Biochemist: Which surface of the RNA-binding protein KhpA does this 72-residue minibinder cover?

The target is: MTETTLLESQGDLANSMVNLVAGMAKALVDNPDRVTVEAVADRDSTMLLLRVAPSDLGKVIGKQGRTARSMRTILGAASMKAQHRFSLDIQQEDGWKKDKSTPPTLEEHQDSDSDE

The starting binder is: PDMLELLLEYALGDDDPTVLWHYFLLMLVARRPRKQILRNVRKARRYVRRSPYYTQEFEDVLDEVERLARAQ

Predicted structure:
């Protein structure tokens, strides 16, 4: 009975890599609930966009980028085995503060204000 | 359900001392307990010594990880 398995295999590789990157990041950060990973498929490659809480950005990058390099090296090995290119892009989280027309971060600003 | 524990089997299956090195760097950066790191070094050393791809670089990686874990 392989029909269900065949339909799921097209998306399962990308989901597996999303879960791999998310799992690594969640082990490194103080706010695992704010970790997200998005797969952006391209013709023959897939970019994994990692976002973490701003206070955790240094934990996933590491001194001199060493932690990010380690994650990319492990992902590179997985890419070779899968014969599909996956790359990791660690995103900065600042888009909400730059949107002047709809500042949804005003509510967050009250609670997570920067006067600490 | 520790992802870093599951990753050891993956890193060893690649038979590449560079991948193994980066696996242990993630354990060190994630501040895994010294005893856990050293246990995984022993598991890795046993595995690599049975591998047809064994090289001295595997031993050098594992020796350096041991030094770093003990200094932690």
């Amino acid at each position: 009975m392989t029909e269900t398995t065949l339909l799921e295999s097209q998306g399962d590789l990308a989901n597996s890599m999303v879960n791999l990157v998310a799992g690594m990041a969640k082990a490194l950060v103080d706010n695992p609930d704010r970790v997200t990973v998005e797969a952006v498929a391209d013709r023959d490659s897939t970019m994994l966009l990692l976002r973490v809480a701003p206070s955790d950005l240094g934990k996933v990058i590491g001194k001199q980028g060493r932690t990010a390099r380690s994650m990319r090296t492990i992902l590179g090995a997985a890419s070779m085995k899968a014969q599909h290119r996956f790359s990791l892009d660690i995103q900065q989280e600042d888009g909400w503060k730059k949107d002047k027309s709809t500042p949804p971060t005003l509510e967050e600003h009250q609670d997570s204000d920067s006067d600490e | 359900p520790d992802m870093l524990e599951l990753l050891l089997e993956y890193a060893l299956g690649d038979d590449d001392p560079t991948v193994l090195w980066h696996y242990f760097l993630l354990m060190l950066v994630a501040r895994r307990p010294r005893k856990q790191i050293l246990r995984n070094v022993r598991k890795a050393r046993r595995y690599v010594r049975r591998s047809p791809y064994y090289t001295q670089e595997f031993e050098d990686v594992l020796d350096e990880v041991e030094r770093l874990a003990r200094a932690q």

Structural biologist: Its first two helices cover a helical, largely nonpolar face, including target Leu20, Met24, Ala27 and Ile74, bordered by polar Ser70 and Thr73. All structures and outcomes here are computed, and none is confirmed by measurement.

Biochemist: The first trial puts phenylalanine in place of binder Tyr10 and threonine in place of Leu26. What happens?

Structural biologist: Tyr10 touches target Ala78 and Lys81, while Leu26 meets Ser70, Met71 and Ile74. Predicted affinity falls sharply. The variant cannot be placed reliably, and either the lost hydroxyl or the shorter, more polar threonine could be responsible.

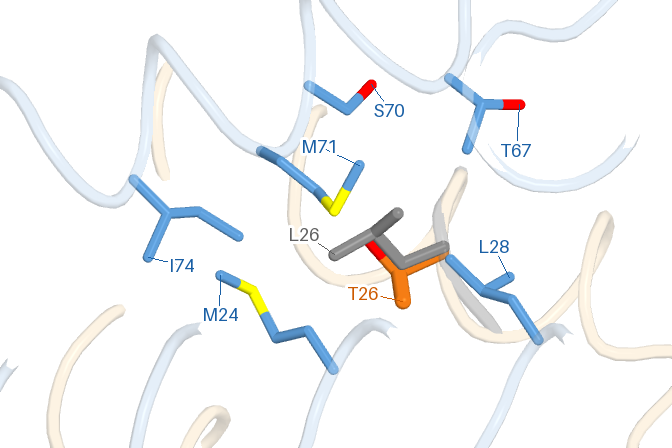
Threonine (orange, new) in place of Leu26 (gray, old), overlaid on the earlier pose, near target Ser70, Met71 and Ile74 (blue). Dashes in these pictures mark polar contacts in a single prediction; some don't hold up in repeat predictions, and the text doesn't count them.

Biochemist: What about glutamate in place of Val29?

Structural biologist: Valine rests against target Leu28. The modelled interface improves greatly, making this the running best. Glutamate forms a salt bridge with target Arg66 and a hydrogen bond to Thr67, apparently using polar partners that valine cannot.

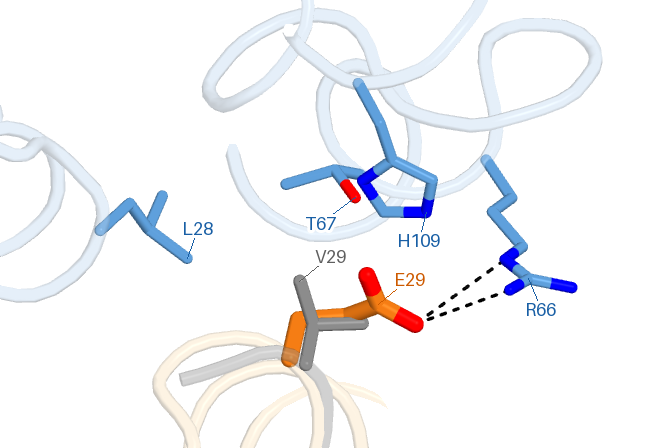
Glutamate in place of Val29, near target Leu28, Arg66 and Thr67.

Biochemist: And alanine in place of Leu4?

Structural biologist: Leu4 contacts target Ala27. Predicted affinity falls, so leucine stays. Alanine seems too short to keep a steady contact, and new contacts from binder Tyr10 to target Met17 and binder Leu26 to target Leu28 do not compensate.

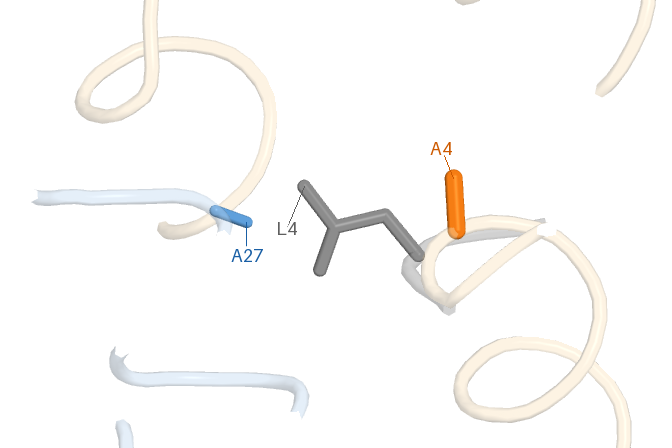
Alanine in place of Leu4, near target Ala27.

Biochemist: How does tyrosine in place of Val19 fare?

Structural biologist: Val19, on the second helix, touches target Ala77. The change is predicted to impair binding severely. No dependable arrangement emerges; perhaps the large ring lacks room in these surroundings.

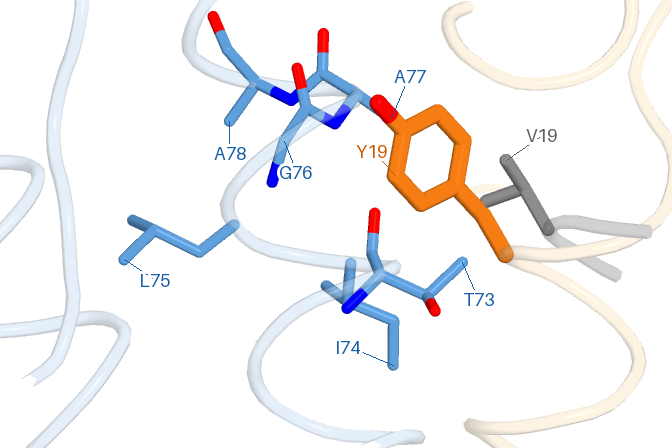
Tyrosine in place of Val19, overlaid on the earlier pose, near target Thr73, Ile74 and Ala77.

Biochemist: Suppose tyrosine in place of Val19 comes with alanine in place of binder Tyr23?

Structural biologist: Val19 meets target Ala77, and Tyr23 only grazes Ile74. Predicted affinity rises, and both changes join Glu29 in the running best. Tyr19 covers target Thr73 and Ala77, Ala23 still skims Ile74, and binder Leu7 and His22 gain contacts with Ile74. Given the previous trial, trimming position 23, one helical turn away, probably makes room for the new ring.

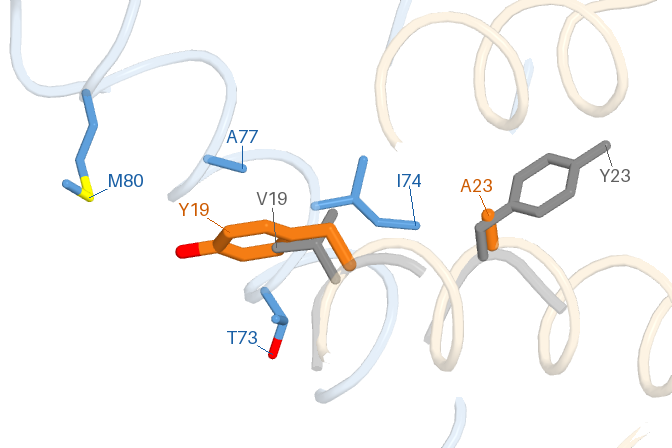
Tyrosine in place of Val19 and alanine in place of Tyr23, near target Thr73, Ile74 and Ala77.

Biochemist: What follows from tyrosine in place of His22 and glutamate in place of Ala30?

Structural biologist: His22 hydrogen-bonds to target Ser70 and touches Thr73 and Ile74; Ala30 sits against Ala27. The modelled interface deteriorates badly, leaving the binder's position uncertain. Either added bulk or a charge beside nonpolar surface could explain it.

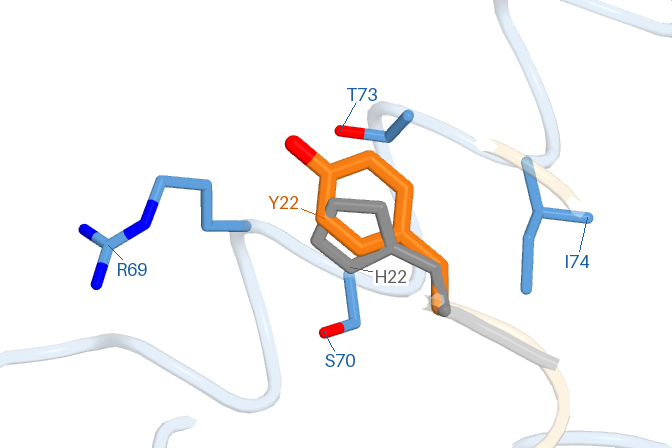
Tyrosine in place of His22, overlaid on the earlier pose, near target Ser70, Thr73 and Ile74.

Biochemist: And phenylalanine in place of Leu7, with valine in place of Leu26?

Structural biologist: Both leucines touch target Met24 and Ile74; Leu7 also meets Leu20, and Leu26 meets Ser70 and Met71. Predicted affinity falls steeply, with no trustworthy structure. The ring may crowd the interface, or valine may reach too little of it.

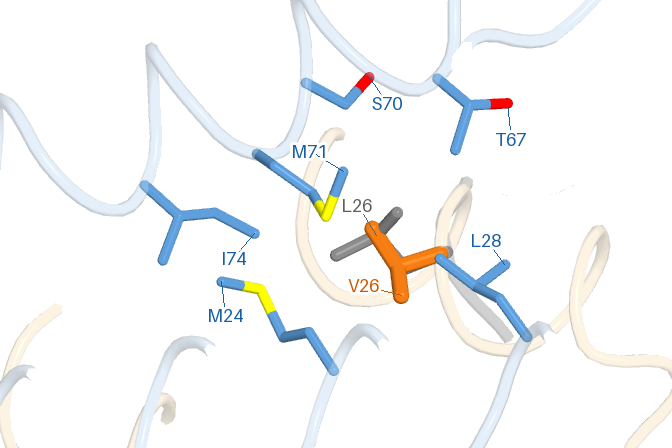
Valine in place of Leu26, near target Met24, Ser70, Met71 and Ile74.

Biochemist: How about methionine in place of Leu7 and isoleucine in place of Tyr19?

Structural biologist: Leu7 lies against target Leu20, Met24 and Ile74, and Tyr19 against Thr73 and Ala77. The pair is predicted to impair binding. Methionine keeps leucine's partners, whereas isoleucine retains only Ala77. Losing Thr73 may be the cost, though the changes are not separated.

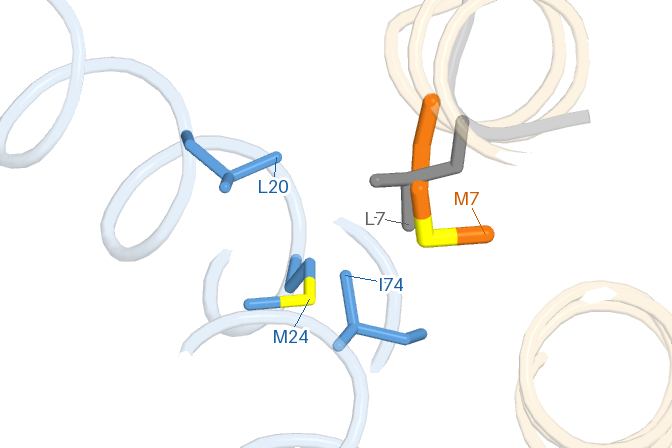
Methionine in place of Leu7, near target Leu20, Met24 and Ile74.

Biochemist: What does arginine in place of Leu26 do?

Structural biologist: That leucine nestles among target Met24, Ser70, Met71 and Ile74. The modelled interface deteriorates severely, and no reliable placement remains. A long, charged side chain probably suits this mostly hydrophobic patch poorly.

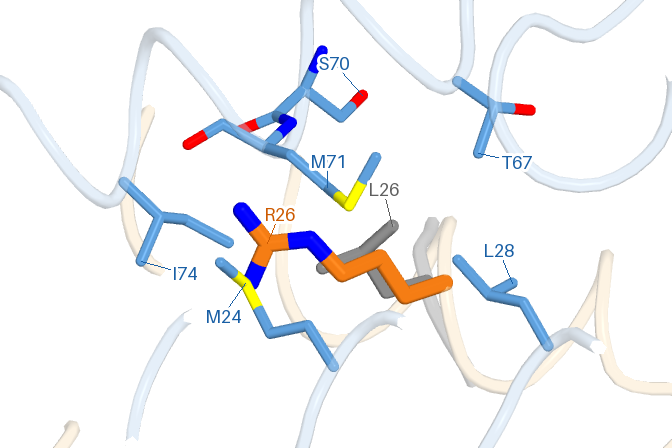
Arginine in place of Leu26, overlaid on the earlier pose, near target Met24, Met71 and Ile74.

Biochemist: And tyrosine in place of Leu7?

Structural biologist: Leucine's partners are again target Leu20, Met24 and Ile74. There is a large fall in predicted affinity. The complex is too uncertain to read contacts from, but a bulky ring may hold the helices apart.

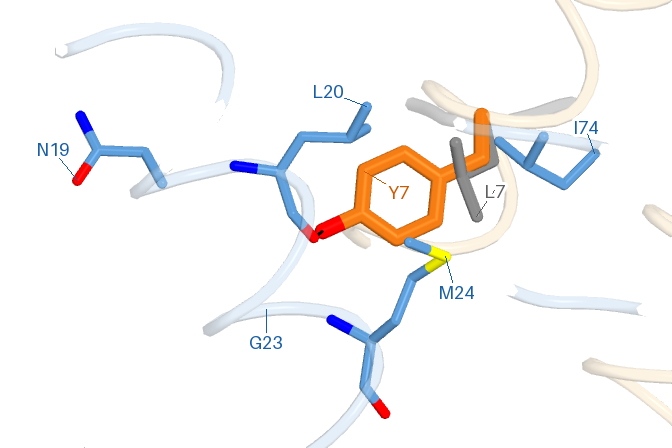
Tyrosine in place of Leu7, near target Leu20, Met24 and Ile74.

Biochemist: What about glutamate in place of Gln36 and valine in place of binder Glu66?

Structural biologist: They sit on the third and fourth helices, without lasting target contacts. Predicted affinity is essentially unchanged, and the running best stands. Neither replacement engages the target, which likely explains the indifference.

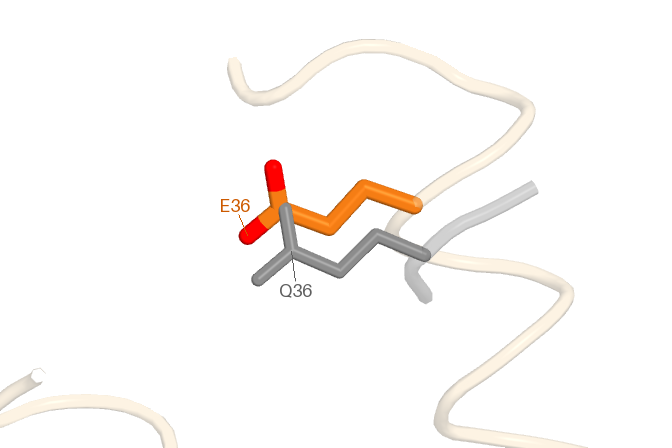
Glutamate in place of Gln36, with no target residue close enough to draw.

Biochemist: What comes of arginine in place of Leu7 and serine in place of His22?

Structural biologist: Leu7 contacts target Leu20, Met24 and Ile74; His22 hydrogen-bonds to Ser70 and meets Thr73 and Ile74. This trial is predicted to impair binding greatly and gives no settled arrangement. Burying arginine's charge is a plausible cause, though this pair alone cannot assign blame.

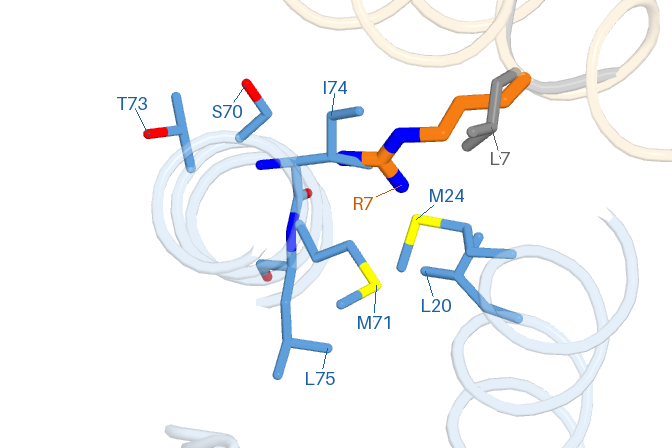
Arginine in place of Leu7, overlaid on the earlier pose, near target Leu20, Met24 and Ile74.

Biochemist: And asparagine in place of Asp14, with phenylalanine in place of Glu29?

Structural biologist: In the running best, loop residue Asp14 forms a salt bridge with target Lys81, and Glu29 hydrogen-bonds to Thr67. Predicted affinity falls heavily. The binder's placement is unresolved, but removing both carboxylates presumably sacrifices favorable polar interactions.

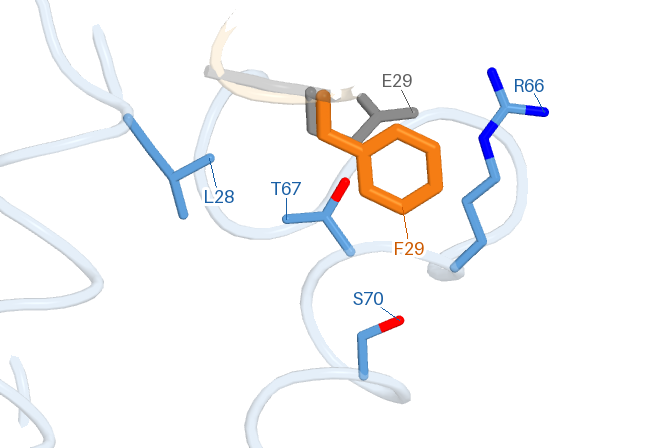
Phenylalanine in place of Glu29, overlaid on the earlier pose, near target Arg66 and Thr67.

Biochemist: How does serine in place of Met3 fare?

Structural biologist: Met3 lies across target Leu20, Gly23 and Met24. The modelled interface deteriorates markedly. Serine hydrogen-bonds to the backbone of Gly23, which seems a poor exchange for methionine's broad nonpolar coverage.

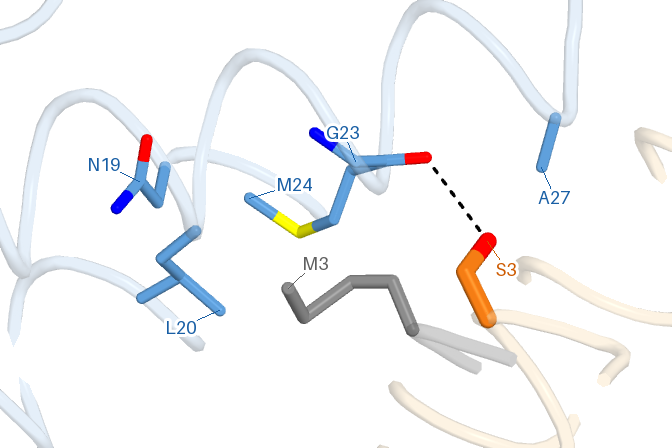
Serine in place of Met3, near target Leu20, Gly23 and Met24.

Biochemist: What about glycine in place of Leu7 and serine in place of His22?

Structural biologist: Leu7 still meets target Leu20, Met24 and Ile74, and His22 meets Ser70, Thr73 and Ile74. Predicted affinity rises sharply, and both changes enter the running best. Gly7 only brushes Leu20 and Ile74, while Ser22 keeps histidine's neighbors without the hydrogen bond. Binder Leu6 and Tyr10 now reach target Leu20, and binder Leu25 reaches Arg66, although Leu26 loses target Met24. Smaller side chains may let the helices settle differently. Glycine clearly outperforms arginine alongside Ser22, but serine's own contribution is unknown.

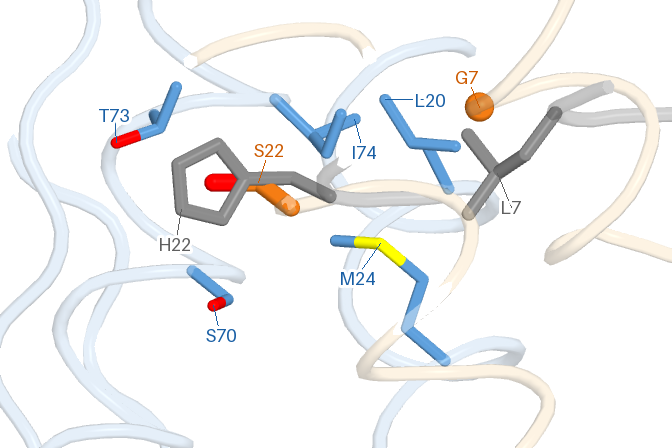
Glycine in place of Leu7 and serine in place of His22, near target Leu20, Ser70 and Ile74.

Biochemist: And threonine in place of Leu25, with methionine in place of Ala30?

Structural biologist: Leu25 leans on target Arg66, and Ala30 on Ala27. The pair is predicted to impair binding strongly, with no credible docking. Threonine may miss arginine's nonpolar stem, or methionine may overfill a tight space.

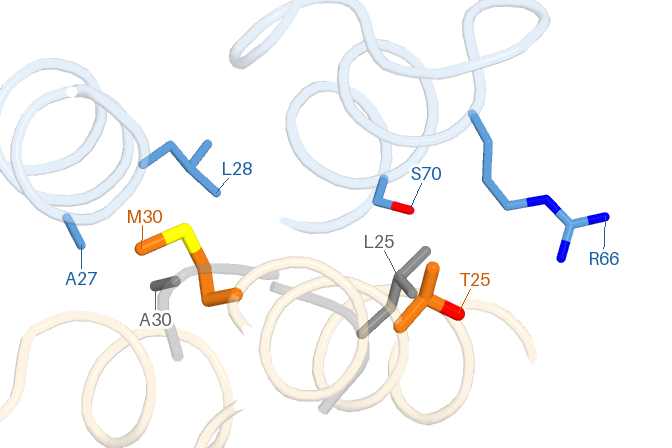
Threonine in place of Leu25 and methionine in place of Ala30, near target Ala27 and Arg66.

Biochemist: What happens with tyrosine in place of Ser22 and valine in place of Leu26?

Structural biologist: Ser22 touches target Ser70, Thr73 and Ile74; Leu26 touches Ser70 and Met71. The modelled interface deteriorates greatly. Tyrosine hydrogen-bonds to target Arg69 and retains Ser70 and Thr73, while valine keeps only Ser70. Losing hydrophobic contact with Ile74 and Met71 probably outweighs the new bond.

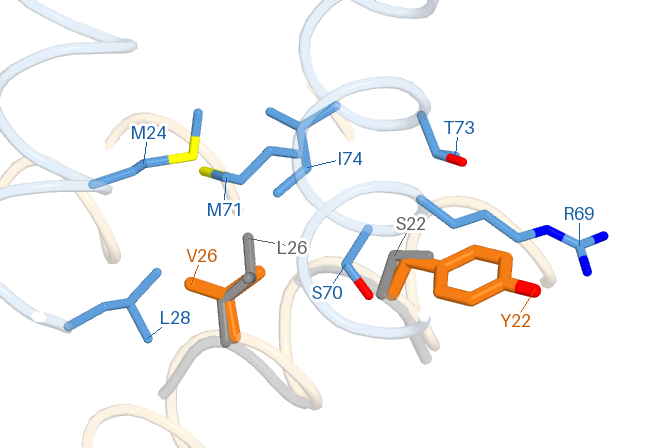
Tyrosine in place of Ser22 and valine in place of Leu26, near target Arg69, Ser70 and Met71.

Biochemist: How about valine in place of Leu25 and isoleucine in place of Ala30?

Structural biologist: The existing residues contact target Arg66 and Ala27, respectively. Predicted affinity falls far below the running best, and the geometry is uncertain. Shorter reach at 25, crowding at 30, or the weaker helix preference of beta-branched residues could each contribute.

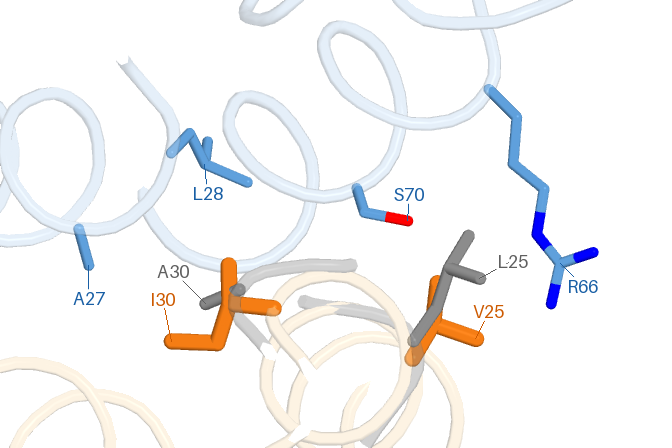
Valine in place of Leu25 and isoleucine in place of Ala30, near target Ala27 and Arg66.

Biochemist: Which design is best overall?

Structural biologist: The one carrying Gly7, Tyr19, Ser22, Ala23 and Glu29, with predicted affinity far above the start and a confidently modelled interface.

Its sequence is: PDMLELGLEYALGDDDPTYLWSAFLLMLEARRPRKQILRNVRKARRYVRRSPYYTQEFEDVLDEVERLARAQ

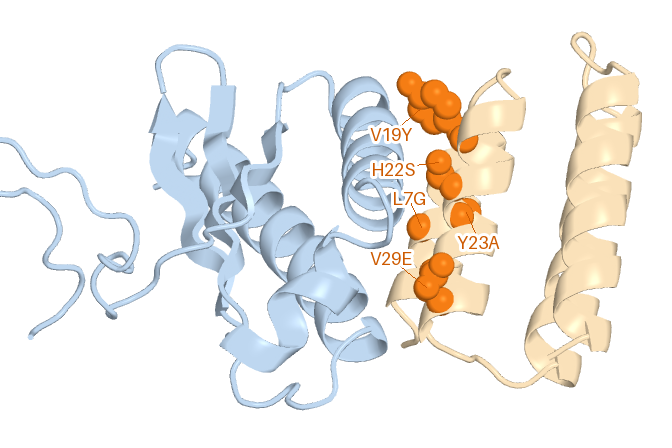
The final complex, with the target pale blue, the binder pale orange and side chains differing from the start as orange spheres.

Biochemist: So what does this target want from a binder?

Structural biologist: The predictions favor nonpolar coverage from two helices. On the first, binder Met3, Leu4, Leu6 and Tyr10 cover target Leu20, Gly23, Met24, Ala27 and Ala78. On the second, Leu25 lies along target Arg66, and Leu26 against Ser70 and Met71. Tyr19 suits target Thr73 and Ala77 when paired with a small residue at binder position 23. Glutamate is favored over valine at 29, near target Arg66 and Thr67, although its polar contacts do not persist in the final model.

They also favor small residues at binder positions 7 and 22 together, and alanine at 30, though that position is only varied in pairs. They argue against rings at 7, arginine at 7 or 26, shortening Met3 or Leu4, and trading hydrophobic coverage for an isolated hydrogen bond.